# Tuning an antibody Fv against a DUF86 protein

The target is a DUF86 domain-containing protein from Cellulomonas.

Target sequence: MTRTPVHHVEDALEHLGVVRSHLDHVPTQAGLALDAVCMRLSAAIESIGRLPGPMRDAVCSGKWDRARGLRNRLVHGYESVEPAEVLRALERELDPLERGLHDAATPS

Starting Fv, with heavy chain (HC) and light chain (LC) each numbered sequentially: VH: QVQLRESGPGLVKPSQTLSLTCTVSGDSITTRGRQWNWIRQRPGRGLEWIGYIAASGRTKYNPSLRSRIAISLETAKNQLSLRLSSVSAADTAIYYCARGVSYYSPDHYYFYFDFWGQGTLVTVSS VL: DIQMTQSPSSLSASVGDRVTITCRASHNVRSRLNWYQQKPGKAPKLLIYAASSLQSGVPSRFSGSGSRTDFTLTISSLQPEDFAAYYCQQTFYYPWTFGQGTRLEIK

Backbone model:
Amino acid sequence: MTRTPVHHVEDALEHLGVVRSHLDHVPTQAGLALDAVCMRLSAAIESIGRLPGPMRDAVCSGKWDRARGLRNRLVHGYESVEPAEVLRALERELDPLERGLHDAATPS
Amino acid sequence: QVQLRESGPGLVKPSQTLSLTCTVSGDSITTRGRQWNWIRQRPGRGLEWIGYIAASGRTKYNPSLRSRIAISLETAKNQLSLRLSSVSAADTAIYYCARGVSYYSPDHYYFYFDFWGQGTLVTVSS
Amino acid sequence: DIQMTQSPSSLSASVGDRVTITCRASHNVRSRLNWYQQKPGKAPKLLIYAASSLQSGVPSRFSGSGSRTDFTLTISSLQPEDFAAYYCQQTFYYPWTFGQGTRLEIK
């Protein structure tokens, strides 16, 4: 009962920060580096999923179903997930997602 | 030892594009674990982060300036550049480049600027 | 944008004094808080990262503490070379933002 939407935003941002730091340090096409990125990305999406529906949809720019689908594949079908798919998703969506989370934490 | 040096015109007219170059020595802009940042300090004001480019070419920009910024790498010259379009007097500032470091661990990350250039003054005036 | 408010805005002190500067974030920034020193006409220099980690080559009289929204930079025994401006910076939310600065002057 003490967890607010802002706490879920903060948790998601923490996970995405770890993703970004990892991408800065190692090539992500291989092994343990990719596993760490995928684990944190799925945790970030899970935290976003705990937001109230309108807020969650705004954070995802209306793409929540796609984010949830990716998280489900990362958790339940990881061995079939192509590294390039994850990296392309991050190239397109990481910045918009971080901005959406920032806007959710700082209401105007 | 790592050194950064900004260069570019000191005077730019309103509505034009401000273009700066930062030359890096003692490190390679292609080495991973770094981001190459631009920061400015306007007269009588504190520091403002403009954005960065990582070794991969991935950029991150301050939303307040995003539509006017382009940061790029010139790897053959070990340089990064800043272009800021449609400038006004509000863009008069000392511009710094800085090496950003991201600390990696399984549970934590940190970003900080461990080396800075001397800065270059850009005045926007008619 | 996340507001970073430093206190005091300026401070006069004598060599040998213990000096404390505070930084307050408008939102929880966890431990993503850095401190920089800037002398007149010079670029900023990193002192502290991750709220409390001392950068290599920085004298041990500098220390940082705090988390979430309230952070402190302490100089345990002020030296002549410590008269400068000091800035905090958060790196948890984009854009990364700095405090407005604290000017430390000789008394």

All structures and outcomes here are computed, not measured.

## Design 1: HC 111 and LC 28

Two substitutions, F to Y at HC position 111 and N to R at LC position 28, improve predicted binding over the start. In CDR-H3, either ring only grazes the target. In CDR-L1, asparagine merely rests against target E10, whereas the longer, positive arginine forms a salt bridge with it and hydrogen-bonds to target H7. This design cannot apportion the credit; both substitutions pass into the current lead.

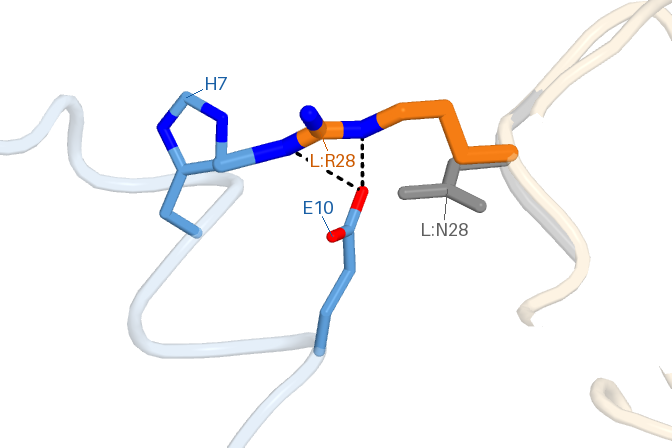
N to R at LC position 28 beside target H7 and E10, with the old side chain gray, the new one orange and target residues blue. The close-ups each come from a single predicted structure, whose polar contacts are dashed; the text counts only contacts that most of the models share.

## Design 2: HC 58

R to K at HC position 58, in CDR-H2, appears in the model to compromise binding severely. Arginine lies against target L23 and hydrogen-bonds to its backbone, while lysine holds no stable contact. Positive charge alone is evidently insufficient, and arginine stays.

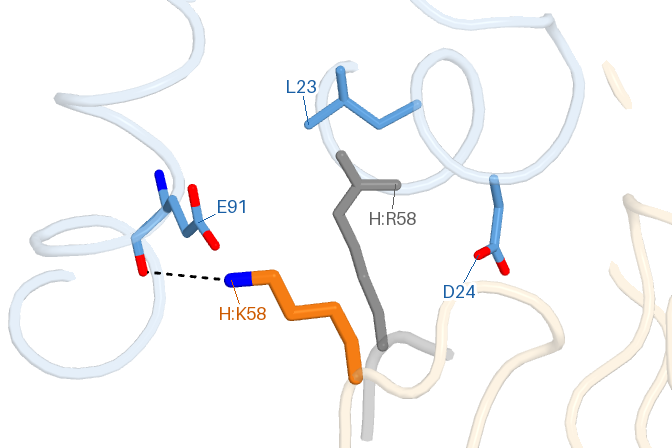
R to K at HC position 58, with target L23, D24 and E91.

## Design 3: HC 55

With A to N at HC position 55, the variant is predicted to bind more strongly than the current lead. Alanine makes no lasting contact, but asparagine hydrogen-bonds to both the backbone and side chain of target H25. Neighboring HC S56 also gains hydrogen bonds to target D24. The small amide probably helps fasten CDR-H2 to this helix end, and the design becomes the current lead.

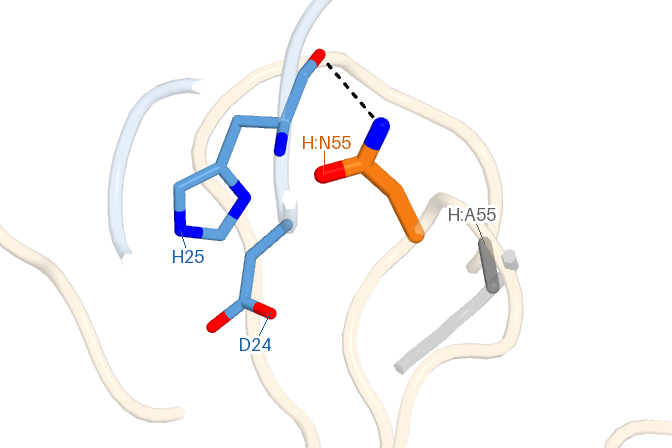
A to N at HC position 55, with target D24 and H25.

## Design 4: LC 28

For predicted binding, reverting R to N at LC position 28 is harmful. Asparagine can hydrogen-bond to target E10, but the salt bridge and the bond to target H7 disappear. This isolates one substitution from design 1 and supports arginine's contribution, so it is kept.

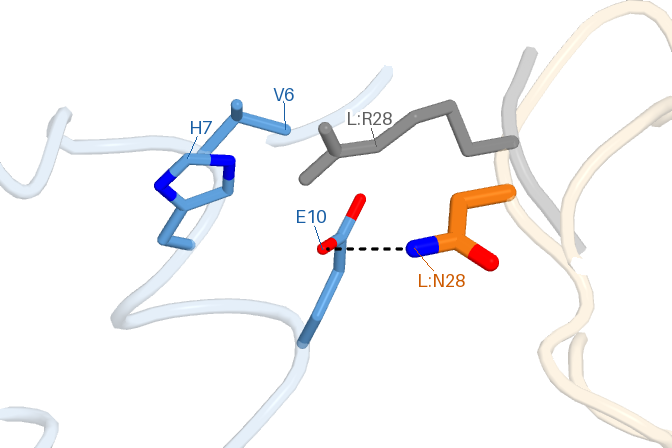
R to N at LC position 28, with target V6, H7 and E10.

## Design 5: LC 28 and LC 93

Carrying R to K at LC position 28 and Y to Q at LC position 93, the Fv is expected to bind far worse than the current lead. No reliable bound arrangement emerges. The pair replaces the arginine that engages target H7 and E10, and the CDR-L3 ring that covers target L13, H102 and A105. Either change could be responsible, and neither is adopted.

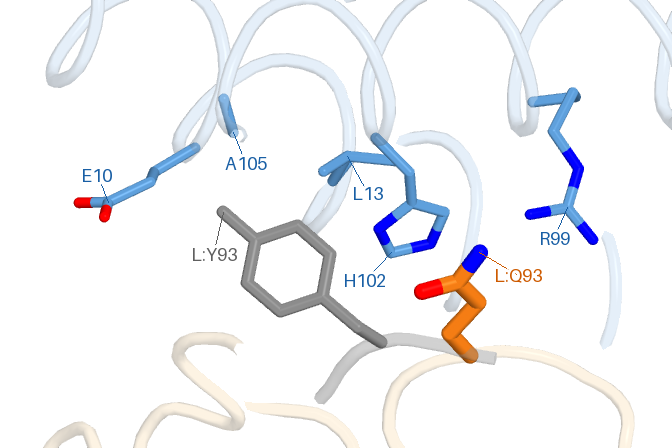
Y to Q at LC position 93, with target E10, L13, R99, H102 and A105.

## Design 6: HC 60

The design with K to D at HC position 60 should, by prediction, bind much less tightly than the current lead. This CDR-H2 lysine forms salt bridges with target D95 and E98, despite the like charge of nearby target R20. Aspartate would plausibly repel both acids, although the model cannot place this variant with confidence.

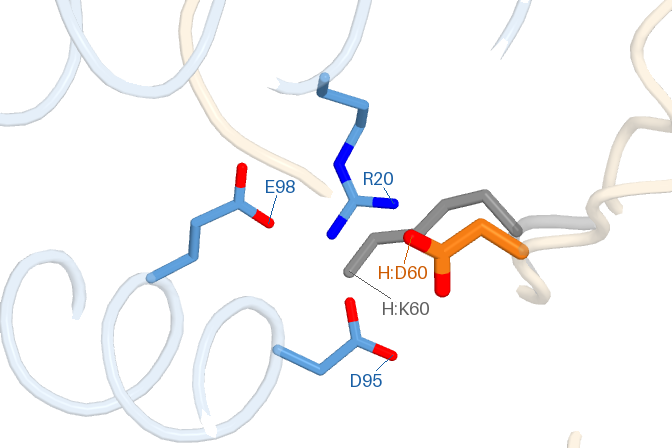
K to D at HC position 60, with the variant laid onto the earlier design's pose near target R20, D95 and E98.

## Design 7: HC 60

K to Q at HC position 60 makes predicted binding far worse. Neutral glutamine only brushes target R20, D95 and E98, forming no salt bridges. Together with design 6, this suggests that the site wants a positive charge, beyond simply avoiding a negative one. Lysine stays.

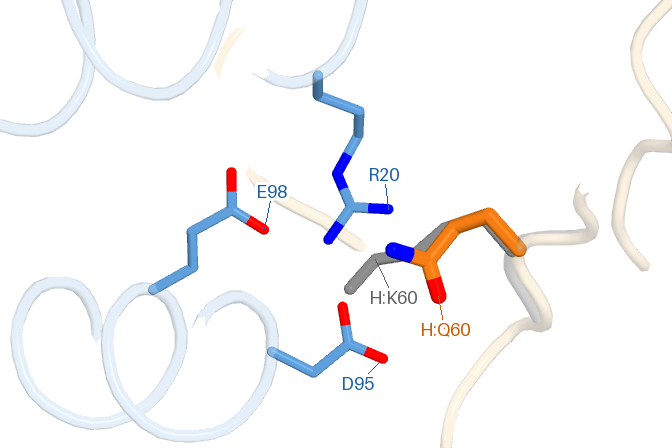
K to Q at HC position 60, with target R20, D95 and E98.

## Design 8: HC 108

H to P at HC position 108 appears to boost modelled binding. Both residues make only glancing contact with target E14. Elsewhere, HC R34 gains a backbone hydrogen bond to target H25, and HC P106 loses one to target R40. The contacts offer no clear explanation, though proline may stiffen CDR-H3 in a useful shape. This becomes the current lead.

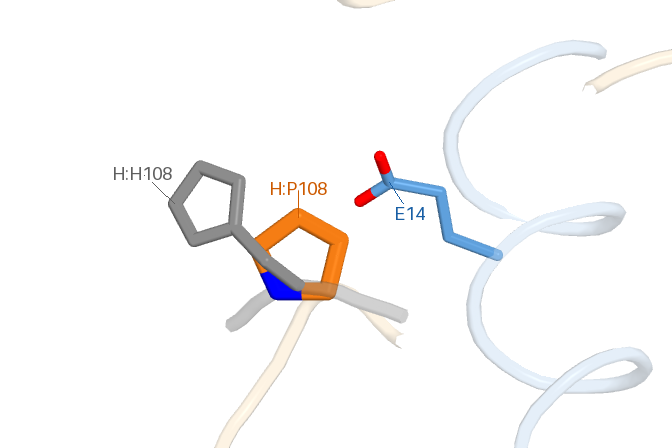
H to P at HC position 108, with target E14.

## Design 9: HC 104

With Y to M at HC position 104, the variant is predicted to bind about as strongly as the current lead. The CDR-H3 tyrosine has no persistent contact in that lead, and methionine just skims target S21, so there seems little to lose or gain. Tyrosine is retained.

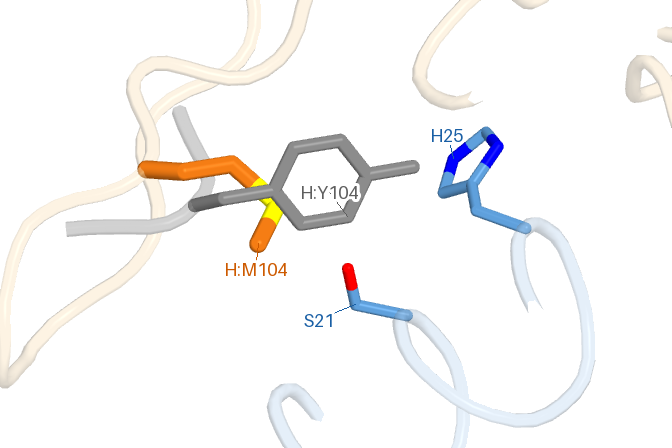
Y to M at HC position 104, with target S21 and H25.

## Design 10: HC 58

For computed binding, R to H at HC position 58 is essentially inconsequential. In the current lead, arginine lies against target L23 and D24 and forms a salt bridge with D24, but sits near the positive target R20. Histidine gives up the bridge, yet touches both L23 and D24 and hydrogen-bonds to the L23 backbone. Given lysine's result, occupying this spot seems to matter more than charge. The lead is unchanged.

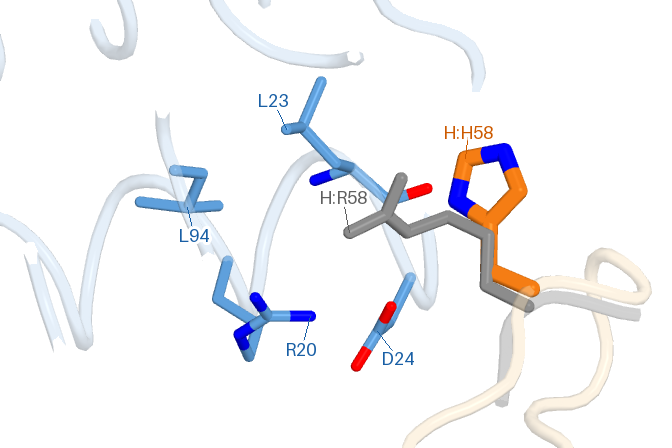
R to H at HC position 58, with target R20, L23, D24 and L94.

## Design 11: HC 58

Carrying R to W at HC position 58, the Fv is predicted to bind worse than the current lead. Tryptophan still meets target L23, but leaves D24 and leans on target L90 and E91. Its bulky ring may fit poorly where arginine and histidine sit, and new hydrogen bonds nearby do not compensate.

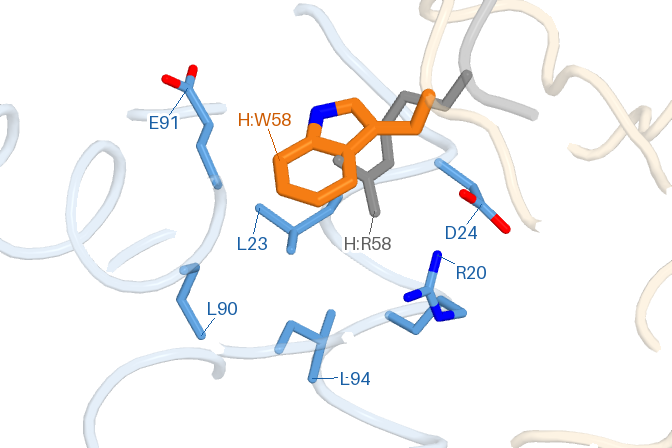
R to W at HC position 58, with target R20, L23, D24, L90, E91 and L94.

## Design 12: HC 107

The design with D to Y at HC position 107 is expected to bind about as tightly as the current lead. The CDR-H3 aspartate forms a salt bridge with target R40, whereas tyrosine finds no stable partner. That bridge apparently contributes little, a reminder that salt bridges differ in value. Aspartate remains.

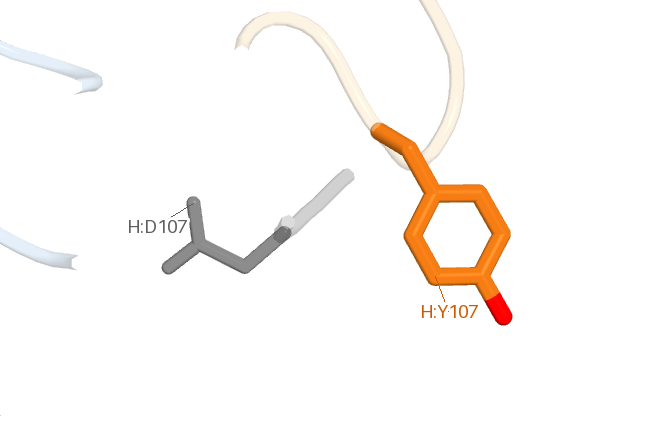
D to Y at HC position 107, with the old binder laid onto the new pose and no target residue close enough to draw.

## Design 13: HC 58 and LC 93

R to Y at HC position 58 and Y to D at LC position 93 together make predicted binding far worse. The model settles on no trustworthy complex. Tyrosine may fit poorly beside target L23 and D24, and aspartate brings charge to the largely nonpolar patch at target L13 and A105. Their effects cannot be separated, and both are dropped.

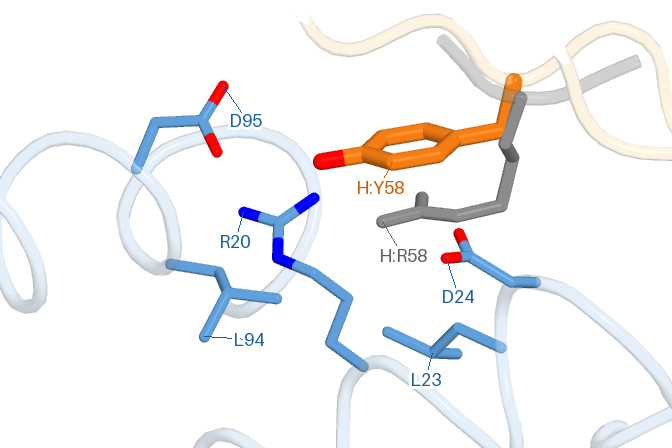
R to Y at HC position 58, with the variant laid onto the earlier design's pose near target R20, L23, D24, L94 and D95.

## Design 14: LC 30 and LC 32

R to S at LC position 30, combined with R to Y at LC position 32, appears to weaken modelled binding. In CDR-L1, LC R30 forms salt bridges with target E10, D11 and E14, and LC R32 adds another to E14. The neutral replacements only graze E14. Lost charge pairing is the likely cause, though each arginine's share is unknown. Both stay.

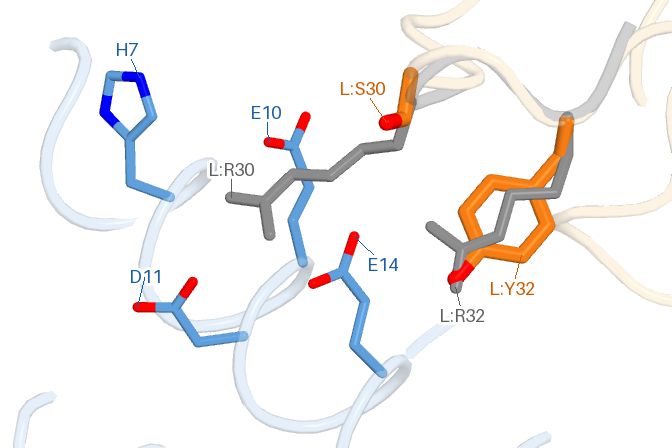
R to S at LC position 30 and R to Y at LC position 32, with target H7, E10, D11 and E14.

## Design 15: LC 94

With Y to N at LC position 94, the variant is predicted to bind about as strongly as the current lead. Contact with target R20 gives way to a backbone hydrogen bond to target R99. HC K60 also loses both salt bridges, so the contacts do not explain the tie, and those bridges may be only part of that lysine's value. Tyrosine is kept.

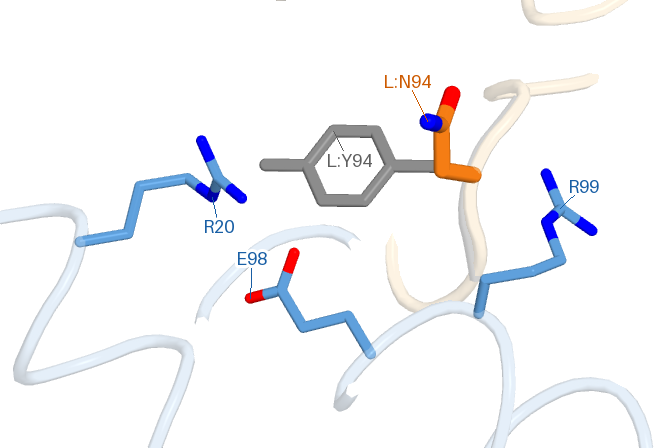
Y to N at LC position 94, with target R20, E98 and R99.

## Design 16: HC 111 and LC 93

For predicted binding, Y to F at HC position 111 together with Y to I at LC position 93 is harmful. Phenylalanine loses tyrosine's faint contacts with target G17 and S21. Isoleucine still meets target L13 and H102 but no longer reaches A105, suggesting that a broad ring covers this patch better. Either substitution could contribute, and neither is kept.

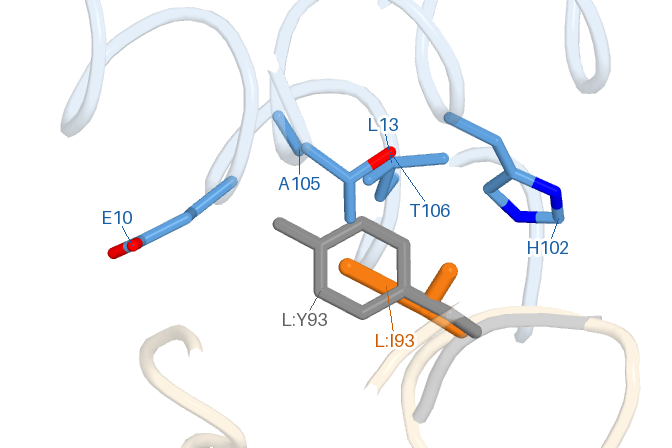
Y to I at LC position 93, with target E10, L13, H102, A105 and T106.

## The best design and what the target wants

Design 8 is the best overall and is predicted to bind far better than the start. It carries A to N at HC position 55, H to P at HC position 108, F to Y at HC position 111 and N to R at LC position 28.

Final sequence: VH: QVQLRESGPGLVKPSQTLSLTCTVSGDSITTRGRQWNWIRQRPGRGLEWIGYIANSGRTKYNPSLRSRIAISLETAKNQLSLRLSSVSAADTAIYYCARGVSYYSPDPYYYYFDFWGQGTLVTVSS VL: DIQMTQSPSSLSASVGDRVTITCRASHRVRSRLNWYQQKPGKAPKLLIYAASSLQSGVPSRFSGSGSRTDFTLTISSLQPEDFAAYYCQQTFYYPWTFGQGTRLEIK

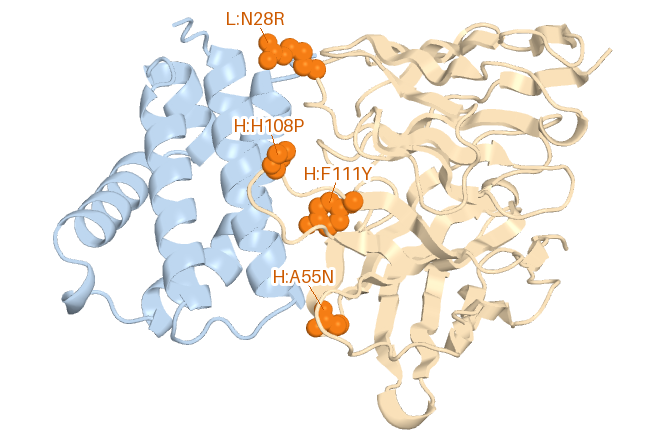
The whole final complex, with the target pale blue, the binder pale orange and side chains that differ from the start as orange spheres.

The predictions favor positive side chains facing the target's acidic patches: arginines at LC 28, 30 and 32 for target E10, D11 and E14, and lysine at HC 60 for target D95 and E98. Around target L23 to H25, they favor a hydrogen-bonding asparagine at HC 55 and arginine or histidine at HC 58. Proline is preferred over histidine at HC 108. Tyrosine looks safest at LC 93, over target L13, H102 and A105, although it is never changed alone; nor is the value of HC Y111 isolated.

HC 104, HC 107 and LC 94 tolerate the substitutions tried. The predictions argue against lysine or tryptophan at HC 58, a neutral or acidic residue at HC 60, and stripping positive charge from CDR-L1.